Tuning a nanobody against a carboxymuconolactone decarboxylase family protein

A proline at the start of a helix marks the binding site on this target, a bacterial protein of the carboxymuconolactone decarboxylase family. A short loop leads into the proline, and the surrounding helices mix acidic, polar and hydrophobic side chains.

Target sequence: MPENENNRLKRGQAKLQEVDAEAATNVMLGLTDVAPDIATYIEEFAFGDIYSRSGLDLKQREMITVTSLLTQGDTAAQLAVHINGCLNVGLTKQEVVESFIQCLPYVGFPKVLNAVAVAKRVFASRK

Starting nanobody (VHH): EVQLVESGGGLVQAGGSLRLSCVASGIDVERRGIAWYRQPPGNERDWVATIVSRYANYADSVKGRFTVSRDNAKNTLYLQMNSLEPEDTATYYCWDFRSRIWGQGTLVTVSS

Structure prediction before any mutation:
Amino acid sequence: MPENENNRLKRGQAKLQEVDAEAATNVMLGLTDVAPDIATYIEEFAFGDIYSRSGLDLKQREMITVTSLLTQGDTAAQLAVHINGCLNVGLTKQEVVESFIQCLPYVGFPKVLNAVAVAKRVFASRK
Amino acid sequence: EVQLVESGGGLVQAGGSLRLSCVASGIDVERRGIAWYRQPPGNERDWVATIVSRYANYADSVKGRFTVSRDNAKNTLYLQMNSLEPEDTATYYCWDFRSRIWGQGTLVTVSS
């Protein structure tokens, strides 16, 4: 029997709660009057399918996610959500900054500086 | 085939309450972004509220007075309307964002 679509949604909702339910809520509410189904796609696919795979833990997944967003650029809102997610799943502020520094040889200063600015804002909000 | 059927409209005095229903077929309301819109007489349809997943949001004009909810077992959405004002007079519609299907609408009239 193929996996029930509601199992993917519920698994994704639970996983999103572990990573960053609060920060993600503002993103999802912003979609409600234009494209609310994107919220379902985020929960089912990103969190229910991808984040719920075995083989990597949530610390590893969040580190990959924030460095991917850094590399893409023009992702400050999503990057802020996932930097907060890094801390929620147990990465330290120092580990987040080190992951950004690791990107310098490969993506250059502008994208890393932009990401550090986002991280400073997120760190300041978490006292 | 996607169908949305609204009901529960009627005449109500200002300050009163009314609960609208939207029964869906051909979709699973738990997995869809579905909205309530309203069309005041002689005007365009205005967004009222949306529910998707565990998220619900409202137009500023109804926030705090209206609540959207759903019963997944009955595949039905609800719009609980409290503290109704004459300006809430409109035909109320369900809208499924993915299929772009409207319901037939249910008329709400709020007398002063």

Every structure and binding outcome here comes from computation rather than experiment. Residues are numbered sequentially along each chain, without an antibody numbering scheme. All substitutions are in the nanobody, and each mutant is built on and compared with the parent, the best design so far.

Mutant 1 is p.Asp28Ile/p.Ser53His. In the parent, Asp28 of CDR1 hydrogen-bonds to target Asn6, and Ser53 of CDR2 to target Gln13 and Glu43. The mutant's predicted binding is likely worse than the parent's, so the parent stays. No reliable pose emerges. Isoleucine cannot make the side-chain hydrogen bond and histidine may crowd the serine's space, so either could be responsible.

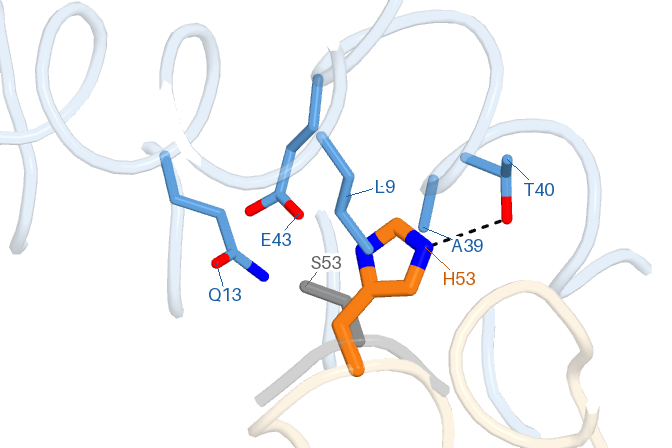
The p.Ser53His substitution near target Gln13, Thr40 and Glu43, with the old side chain in gray, the new one in orange and target residues in blue. Dashes in these pictures mark polar contacts in a single prediction; some don't hold up in repeat predictions, and the text doesn't count them.

Mutant 2 is p.Val52Ala/p.Asn57Met, both in CDR2. Val52 rests against target Pro36 and Ala39, while Asn57 lies against target Leu29 and Thr32, hydrogen-bonding to the Leu29 backbone and to Thr32. Following these substitutions, the complex shows greatly impaired predicted binding, and the pair is dropped. The new contacts are uncertain, but alanine probably covers less hydrophobic surface, and methionine lacks asparagine's hydrogen-bonding amide.

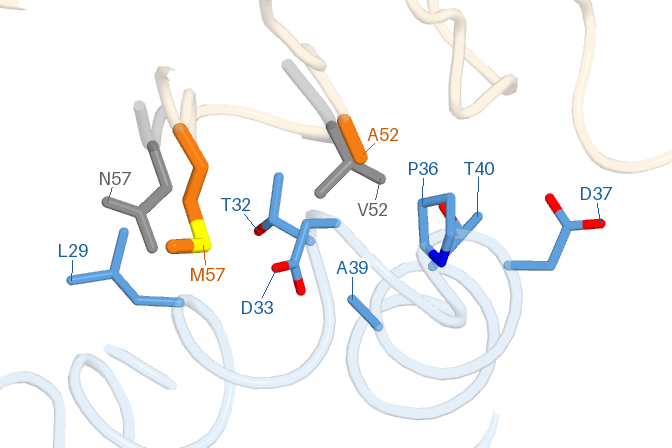
The p.Val52Ala/p.Asn57Met pair with target Leu29, Thr32, Pro36 and Ala39.

Mutant 3 is p.Glu30Tyr/p.Arg98Phe. Glu30 of CDR1 only grazes target Asn6, Leu9 and Lys10. Arg98 of CDR3 lies against target Asp37 and Tyr41, forming a salt bridge with the first and a hydrogen bond with the second. The pair appears to compromise predicted binding and is discarded. The complex cannot be modelled with confidence, though removing a positive charge beside Asp37 is a plausible cost.

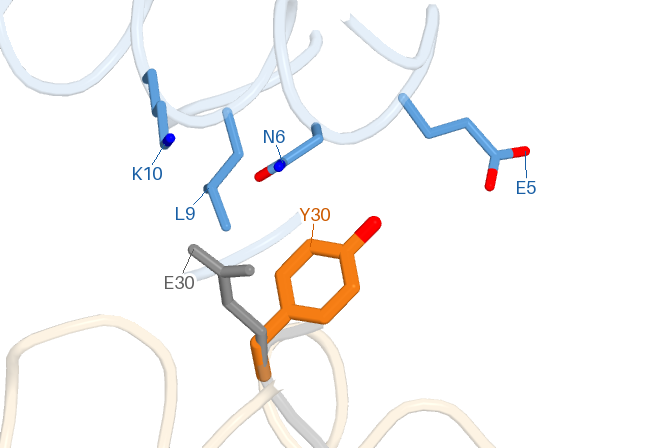
The p.Glu30Tyr substitution beside target Glu5, Asn6, Leu9 and Lys10.

Mutant 4 is p.Arg31Lys/p.Arg54Asn. Arg31 of CDR1 leans on target Glu5 and forms salt bridges with Glu5 and Glu44, but sits near the like charge of target Arg8. Arg54 of CDR2 contacts target Gln13 and hydrogen-bonds to its backbone. Predicted binding is likely about equal to that of the parent, which is retained. Lys31 keeps both salt bridges, hydrogen-bonds to the Glu5 backbone and uses its own backbone to bond to target Thr40. Asn54 hardly reaches Gln13, suggesting that Arg54's contacts are dispensable or compensated.

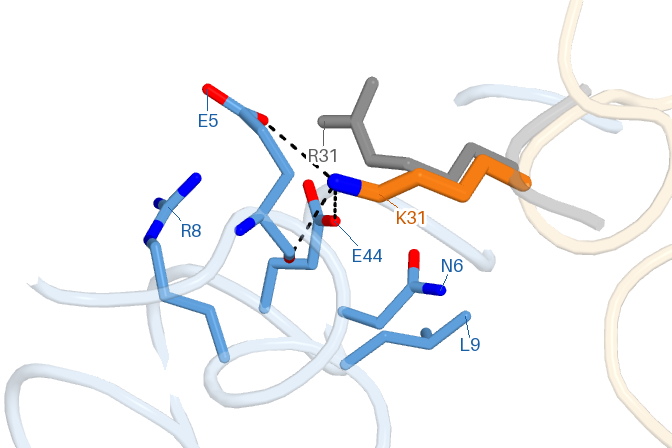
The p.Arg31Lys substitution among target Glu5, Arg8 and Glu44.

Mutant 5 is p.Tyr55Phe/p.Asn57His. Tyr55 of CDR2 sits against target Thr25 and Met28 and hydrogen-bonds to Glu43, while Asn57 bonds to target Leu29 and Thr32. With these substitutions, the modelled complex shows impaired binding, and neither is kept. The pose is unresolved. Loss of the tyrosine hydroxyl could matter, as could histidine's different hydrogen-bonding geometry.

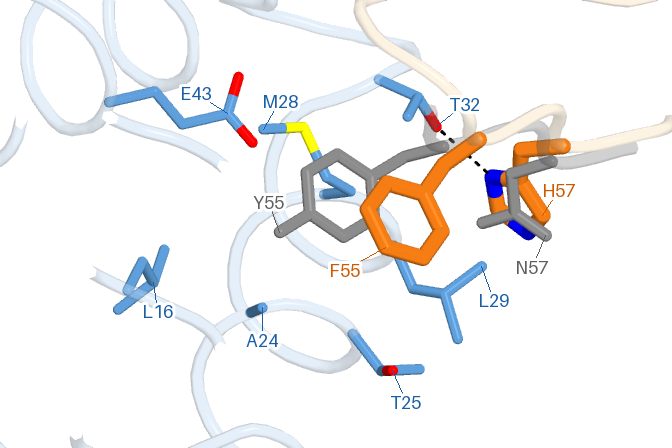
The p.Tyr55Phe/p.Asn57His pair with target Thr25, Met28, Leu29, Thr32 and Glu43.

Mutant 6 is p.Tyr55Ser alone, replacing the ring that spans target Thr25, Met28 and Glu43. It appears to compromise predicted binding severely, so tyrosine stays. Although no dependable pose is available, the loss belongs to this one position. Serine retains a hydroxyl but is probably too short to cover the patch or reach Glu43.

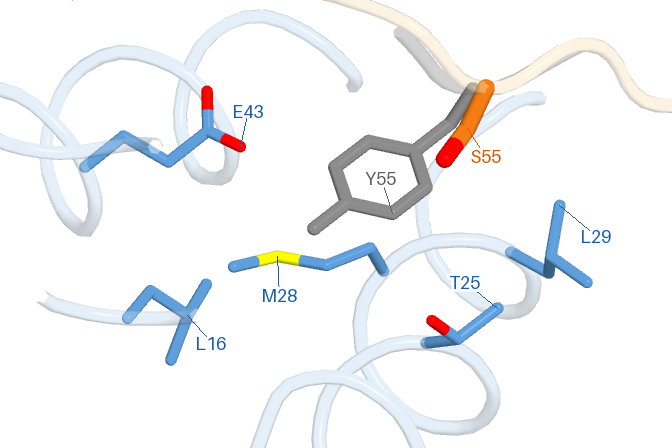
The p.Tyr55Ser mutant laid onto the parent's pose, near target Thr25, Met28 and Glu43.

Mutant 7 is p.Arg31Tyr/p.Tyr55Trp. Arg31 pairs with target Glu5 and Glu44, and Tyr55 touches target Thr25, Met28 and Glu43. Computed binding is likely far worse than the parent's, and the mutant is set aside without a trustworthy pose. Tryptophan may be too bulky for the tyrosine's place, though the new ring at position 31 could also contribute.

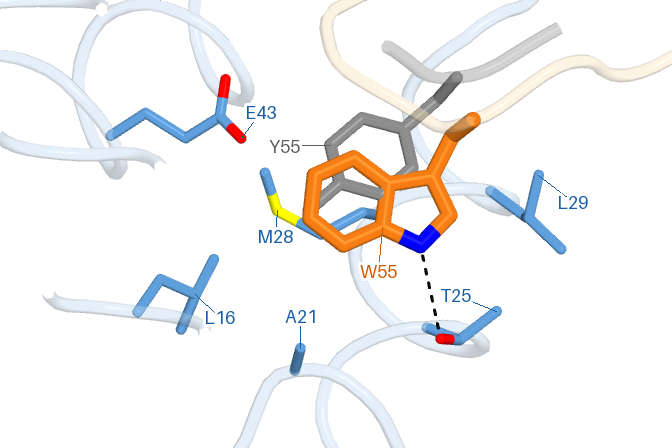
The p.Tyr55Trp substitution near target Leu16, Thr25, Met28 and Glu43.

Mutant 8 is p.Arg31Ser/p.Arg54Lys. It replaces the arginine that bridges target Glu5 and Glu44 and the one that contacts target Gln13. Afterward, the complex shows essentially unchanged predicted binding, and the parent stands. Ser31 makes only a hydrogen bond from its backbone to target Thr40, while Lys54 skims the target around Gln13. The salt bridges at position 31 may therefore bring little net benefit, perhaps because repulsion from target Arg8 offsets them.

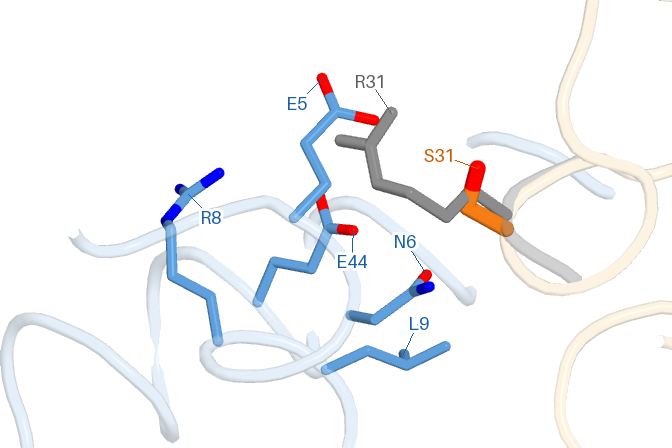
The p.Arg31Ser substitution among target Glu5, Arg8 and Glu44.

Mutant 9 is p.Arg31Leu/p.Arg54Leu. Again, the outgoing arginines contact target Glu5 and Glu44, and target Gln13, respectively. The pair appears to boost predicted binding, and this mutant becomes the parent. Leu31 nestles against target Glu5 and Asn6, and Leu54 against Gln13. New salt bridges join binder Glu30 to target Lys10 and binder Arg98 to target Glu5. Meanwhile, binder Gly33 loses its backbone hydrogen bond to target Asp37, and binder Val52 and Arg98 lose their packing against target Ala39 and Tyr41, respectively. Leucine may suit the carbon portions of these polar side chains while avoiding repulsion from target Arg8, but neither substitution can be credited alone.

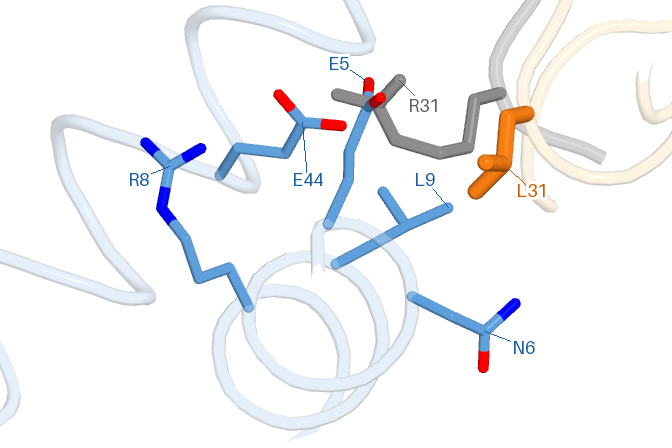
The p.Arg31Leu substitution among target Glu5, Asn6, Arg8 and Leu9.

Mutant 10 is p.Ser53Glu/p.Ala56Val, both in CDR2. Ser53 hydrogen-bonds to target Gln13 and Glu43, whereas Ala56 just brushes target Leu29. Expected binding is likely far worse than the parent's, so both are dropped. No convincing pose is found. Placing a carboxylate beside Glu43 probably causes repulsion, although a cost from valine cannot be excluded.

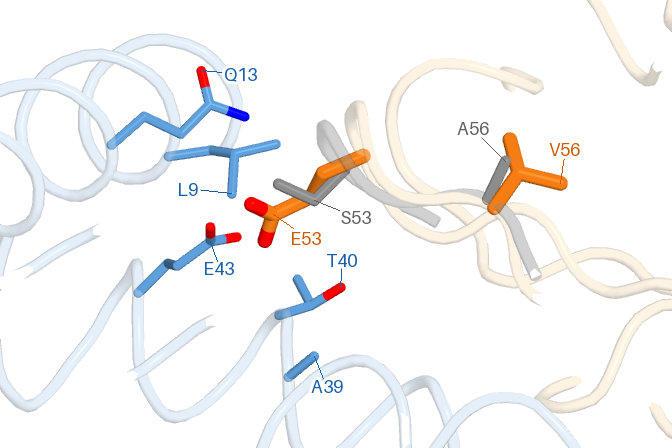
The p.Ser53Glu/p.Ala56Val mutant laid onto the parent's pose, near target Gln13, Thr40 and Glu43.

Mutant 11 is p.Tyr58Ser, at a CDR2 position with no consistent target contact. Following this substitution, the complex shows improved predicted binding, and the mutant becomes the parent. Ser58 makes no consistent contact either. Elsewhere, binder Gly33 regains its backbone hydrogen bond to target Asp37, and the binder's framework Trp47 gains contact with target Thr32, while binder Arg98 loses its packing against Asp37. The effect seems indirect, and contacts at position 58 do not explain it.

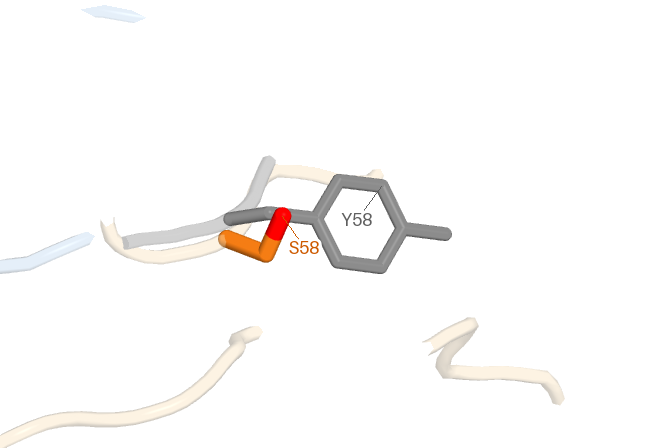
The p.Tyr58Ser substitution, with no target residue near enough to be drawn.

Mutant 12 is p.Thr50Leu. Thr50 of CDR2 fits against target Thr32 and Pro36 and hydrogen-bonds to the Thr32 backbone. In the computation, leucine appears to compromise binding heavily, and it is rejected. The resulting geometry is uncertain, but a larger side chain without a hydroxyl would plausibly crowd this spot and forfeit the bond.

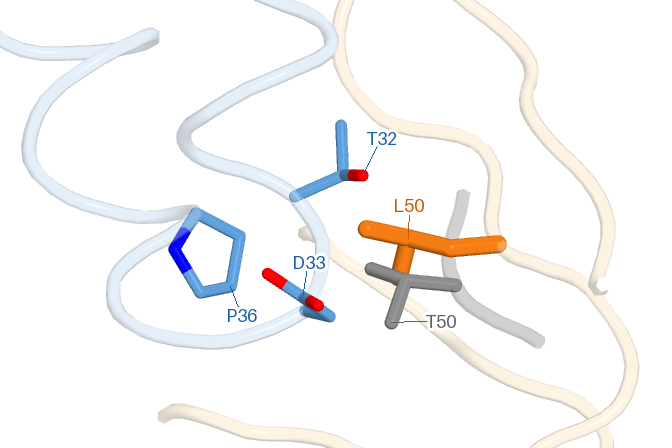
The p.Thr50Leu substitution beside target Thr32, Asp33 and Pro36.

Mutant 13 is p.Leu54Asn/p.Asn57Phe. Leu54 touches target Gln13, and Asn57 hydrogen-bonds to target Leu29 and Thr32. Predicted binding is likely far weaker than that of the parent, which stays. The new contacts cannot be assigned reliably. Since Asn54 is tolerated in mutant 4, albeit in another background, suspicion falls mainly on exchanging the amide at position 57 for a bulky ring.

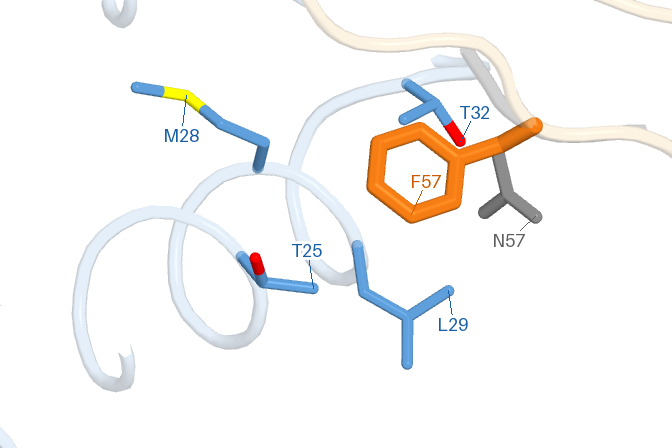
The p.Asn57Phe substitution near target Thr25, Met28, Leu29 and Thr32.

Mutant 14 is p.Ser53Phe, replacing the serine that bonds to target Gln13 and Glu43. After this change, the modelled complex shows sharply impaired binding, so serine remains. Phe53 presses against target Leu9, Gln13 and Glu43 but makes neither hydrogen bond. Binder Tyr55 gains contacts with Gln13 and Glu43, yet binder Glu30, Gly33 and Trp47 lose interactions with target Lys10, Asp37 and Thr32, respectively. The ring seems to shift the interface, so added local packing comes at a wider cost.

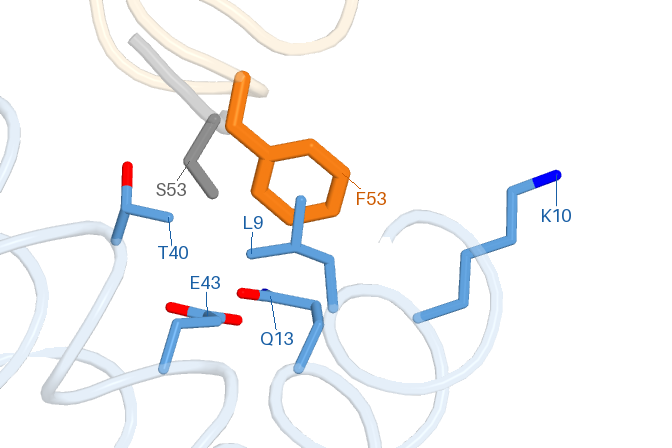
The p.Ser53Phe substitution among target Leu9, Gln13 and Glu43.

Mutant 15 is p.Leu31Tyr/p.Phe97Tyr. In the current parent, Leu31 contacts target Glu5, Asn6 and Leu9, and Phe97 of CDR3 covers target Asp33, Val34 and Pro36. The pair appears to compromise predicted binding greatly and is discarded. Tyr31 retains only the Asn6 and Leu9 contacts, and binder Glu30 loses a hydrogen bond to Asn6. Tyr97 bonds to the Asp33 backbone but now packs against Pro36 alone. One new hydrogen bond may not repay the contacts lost at both sites.

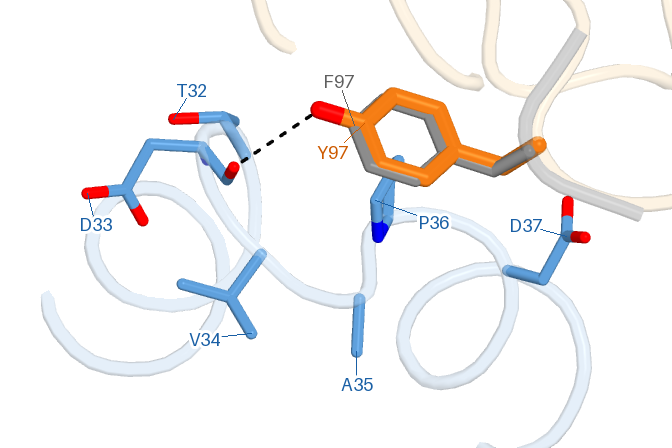
The p.Phe97Tyr substitution beside target Asp33, Val34 and Pro36.

Mutant 16 is p.Leu31Arg/p.Leu54Arg, which restores the original arginines while keeping Ser58. Leu31 touches target Glu5, Asn6 and Leu9, and Leu54 touches target Gln13. Computed binding is likely worse than the parent's, so the leucines stay. Arg31 again bridges target Glu5 and Glu44 near Arg8, and Arg54 contacts Gln13 and forms a salt bridge with target Glu43. However, binder Glu30 loses its bond to Asn6, and binder Arg98 its bridge to Glu5. Arg31 may compete with Arg98 for Glu5, a reminder that extra salt bridges need not help.

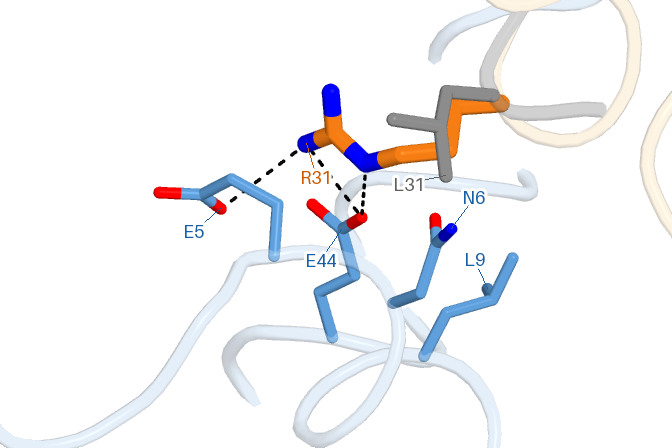
The p.Leu31Arg substitution among target Glu5, Asn6, Leu9 and Glu44.

Mutant 17 is p.Leu31Tyr/p.Arg98Phe. Leu31 lies against target Glu5, Asn6 and Leu9, while Arg98 forms salt bridges with target Glu5 and Asp37 and bonds to Asp37 through its own backbone. Following these substitutions, the complex shows impaired predicted binding, and the parent is kept. Tyr31 contacts only Leu9, Phe98 scarcely meets target Asp37 and Tyr41, and binder Glu30 loses its bond to Asn6. Lost charge pairing and reduced packing may both contribute.

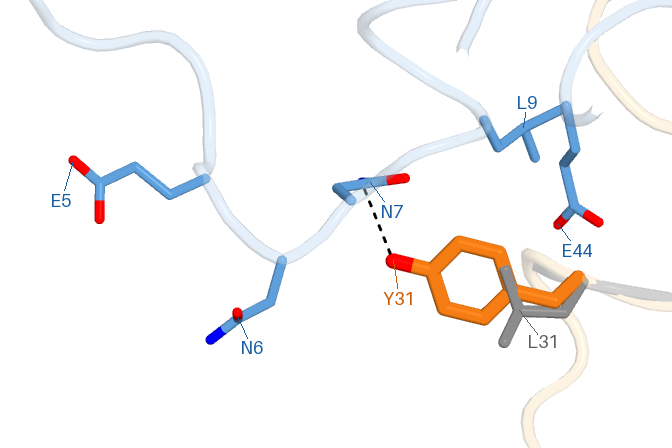
The p.Leu31Tyr substitution near target Glu5, Asn6 and Leu9.

The best design overall is mutant 11, which carries p.Arg31Leu/p.Arg54Leu/p.Tyr58Ser relative to the start. Its predicted binding is far better than the starting nanobody's, and its interface is modelled with moderate confidence.

Final nanobody: EVQLVESGGGLVQAGGSLRLSCVASGIDVELRGIAWYRQPPGNERDWVATIVSLYANSADSVKGRFTVSRDNAKNTLYLQMNSLEPEDTATYYCWDFRSRIWGQGTLVTVSS

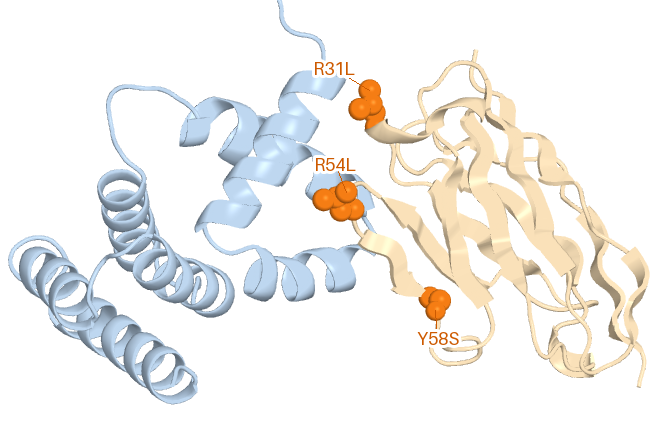
The final complex, with the target in pale blue, the nanobody in pale orange and the side chains that differ from the start as orange spheres.

For this target, the predictions favor a CDR2 with closely fitted polar contacts. Small hydroxyl side chains suit binder position 50, against target Thr32 and Pro36, and position 53, against target Gln13 and Glu43. Binder Tyr55 supplies a ring for target Thr25 and Met28 and a hydrogen bond for Glu43. Single substitutions support the importance of all three. The predictions also favor keeping binder Asn57 by target Leu29 and Thr32, hydrophobic Val52 and Phe97 around target Pro36, and positive Arg98 between target Glu5 and Asp37, although these positions are changed only in pairs.

At binder positions 31 and 54, two leucines are predicted to serve better than the charged or polar combinations tried, and serine is preferred to tyrosine at position 58, away from direct contact. The predictions argue against bulk at positions 50 and 53 and against shrinking Tyr55. More tentatively, they disfavor an acid beside target Glu43, tyrosine at binder position 31, larger side chains at position 57 and loss of the charge at position 98.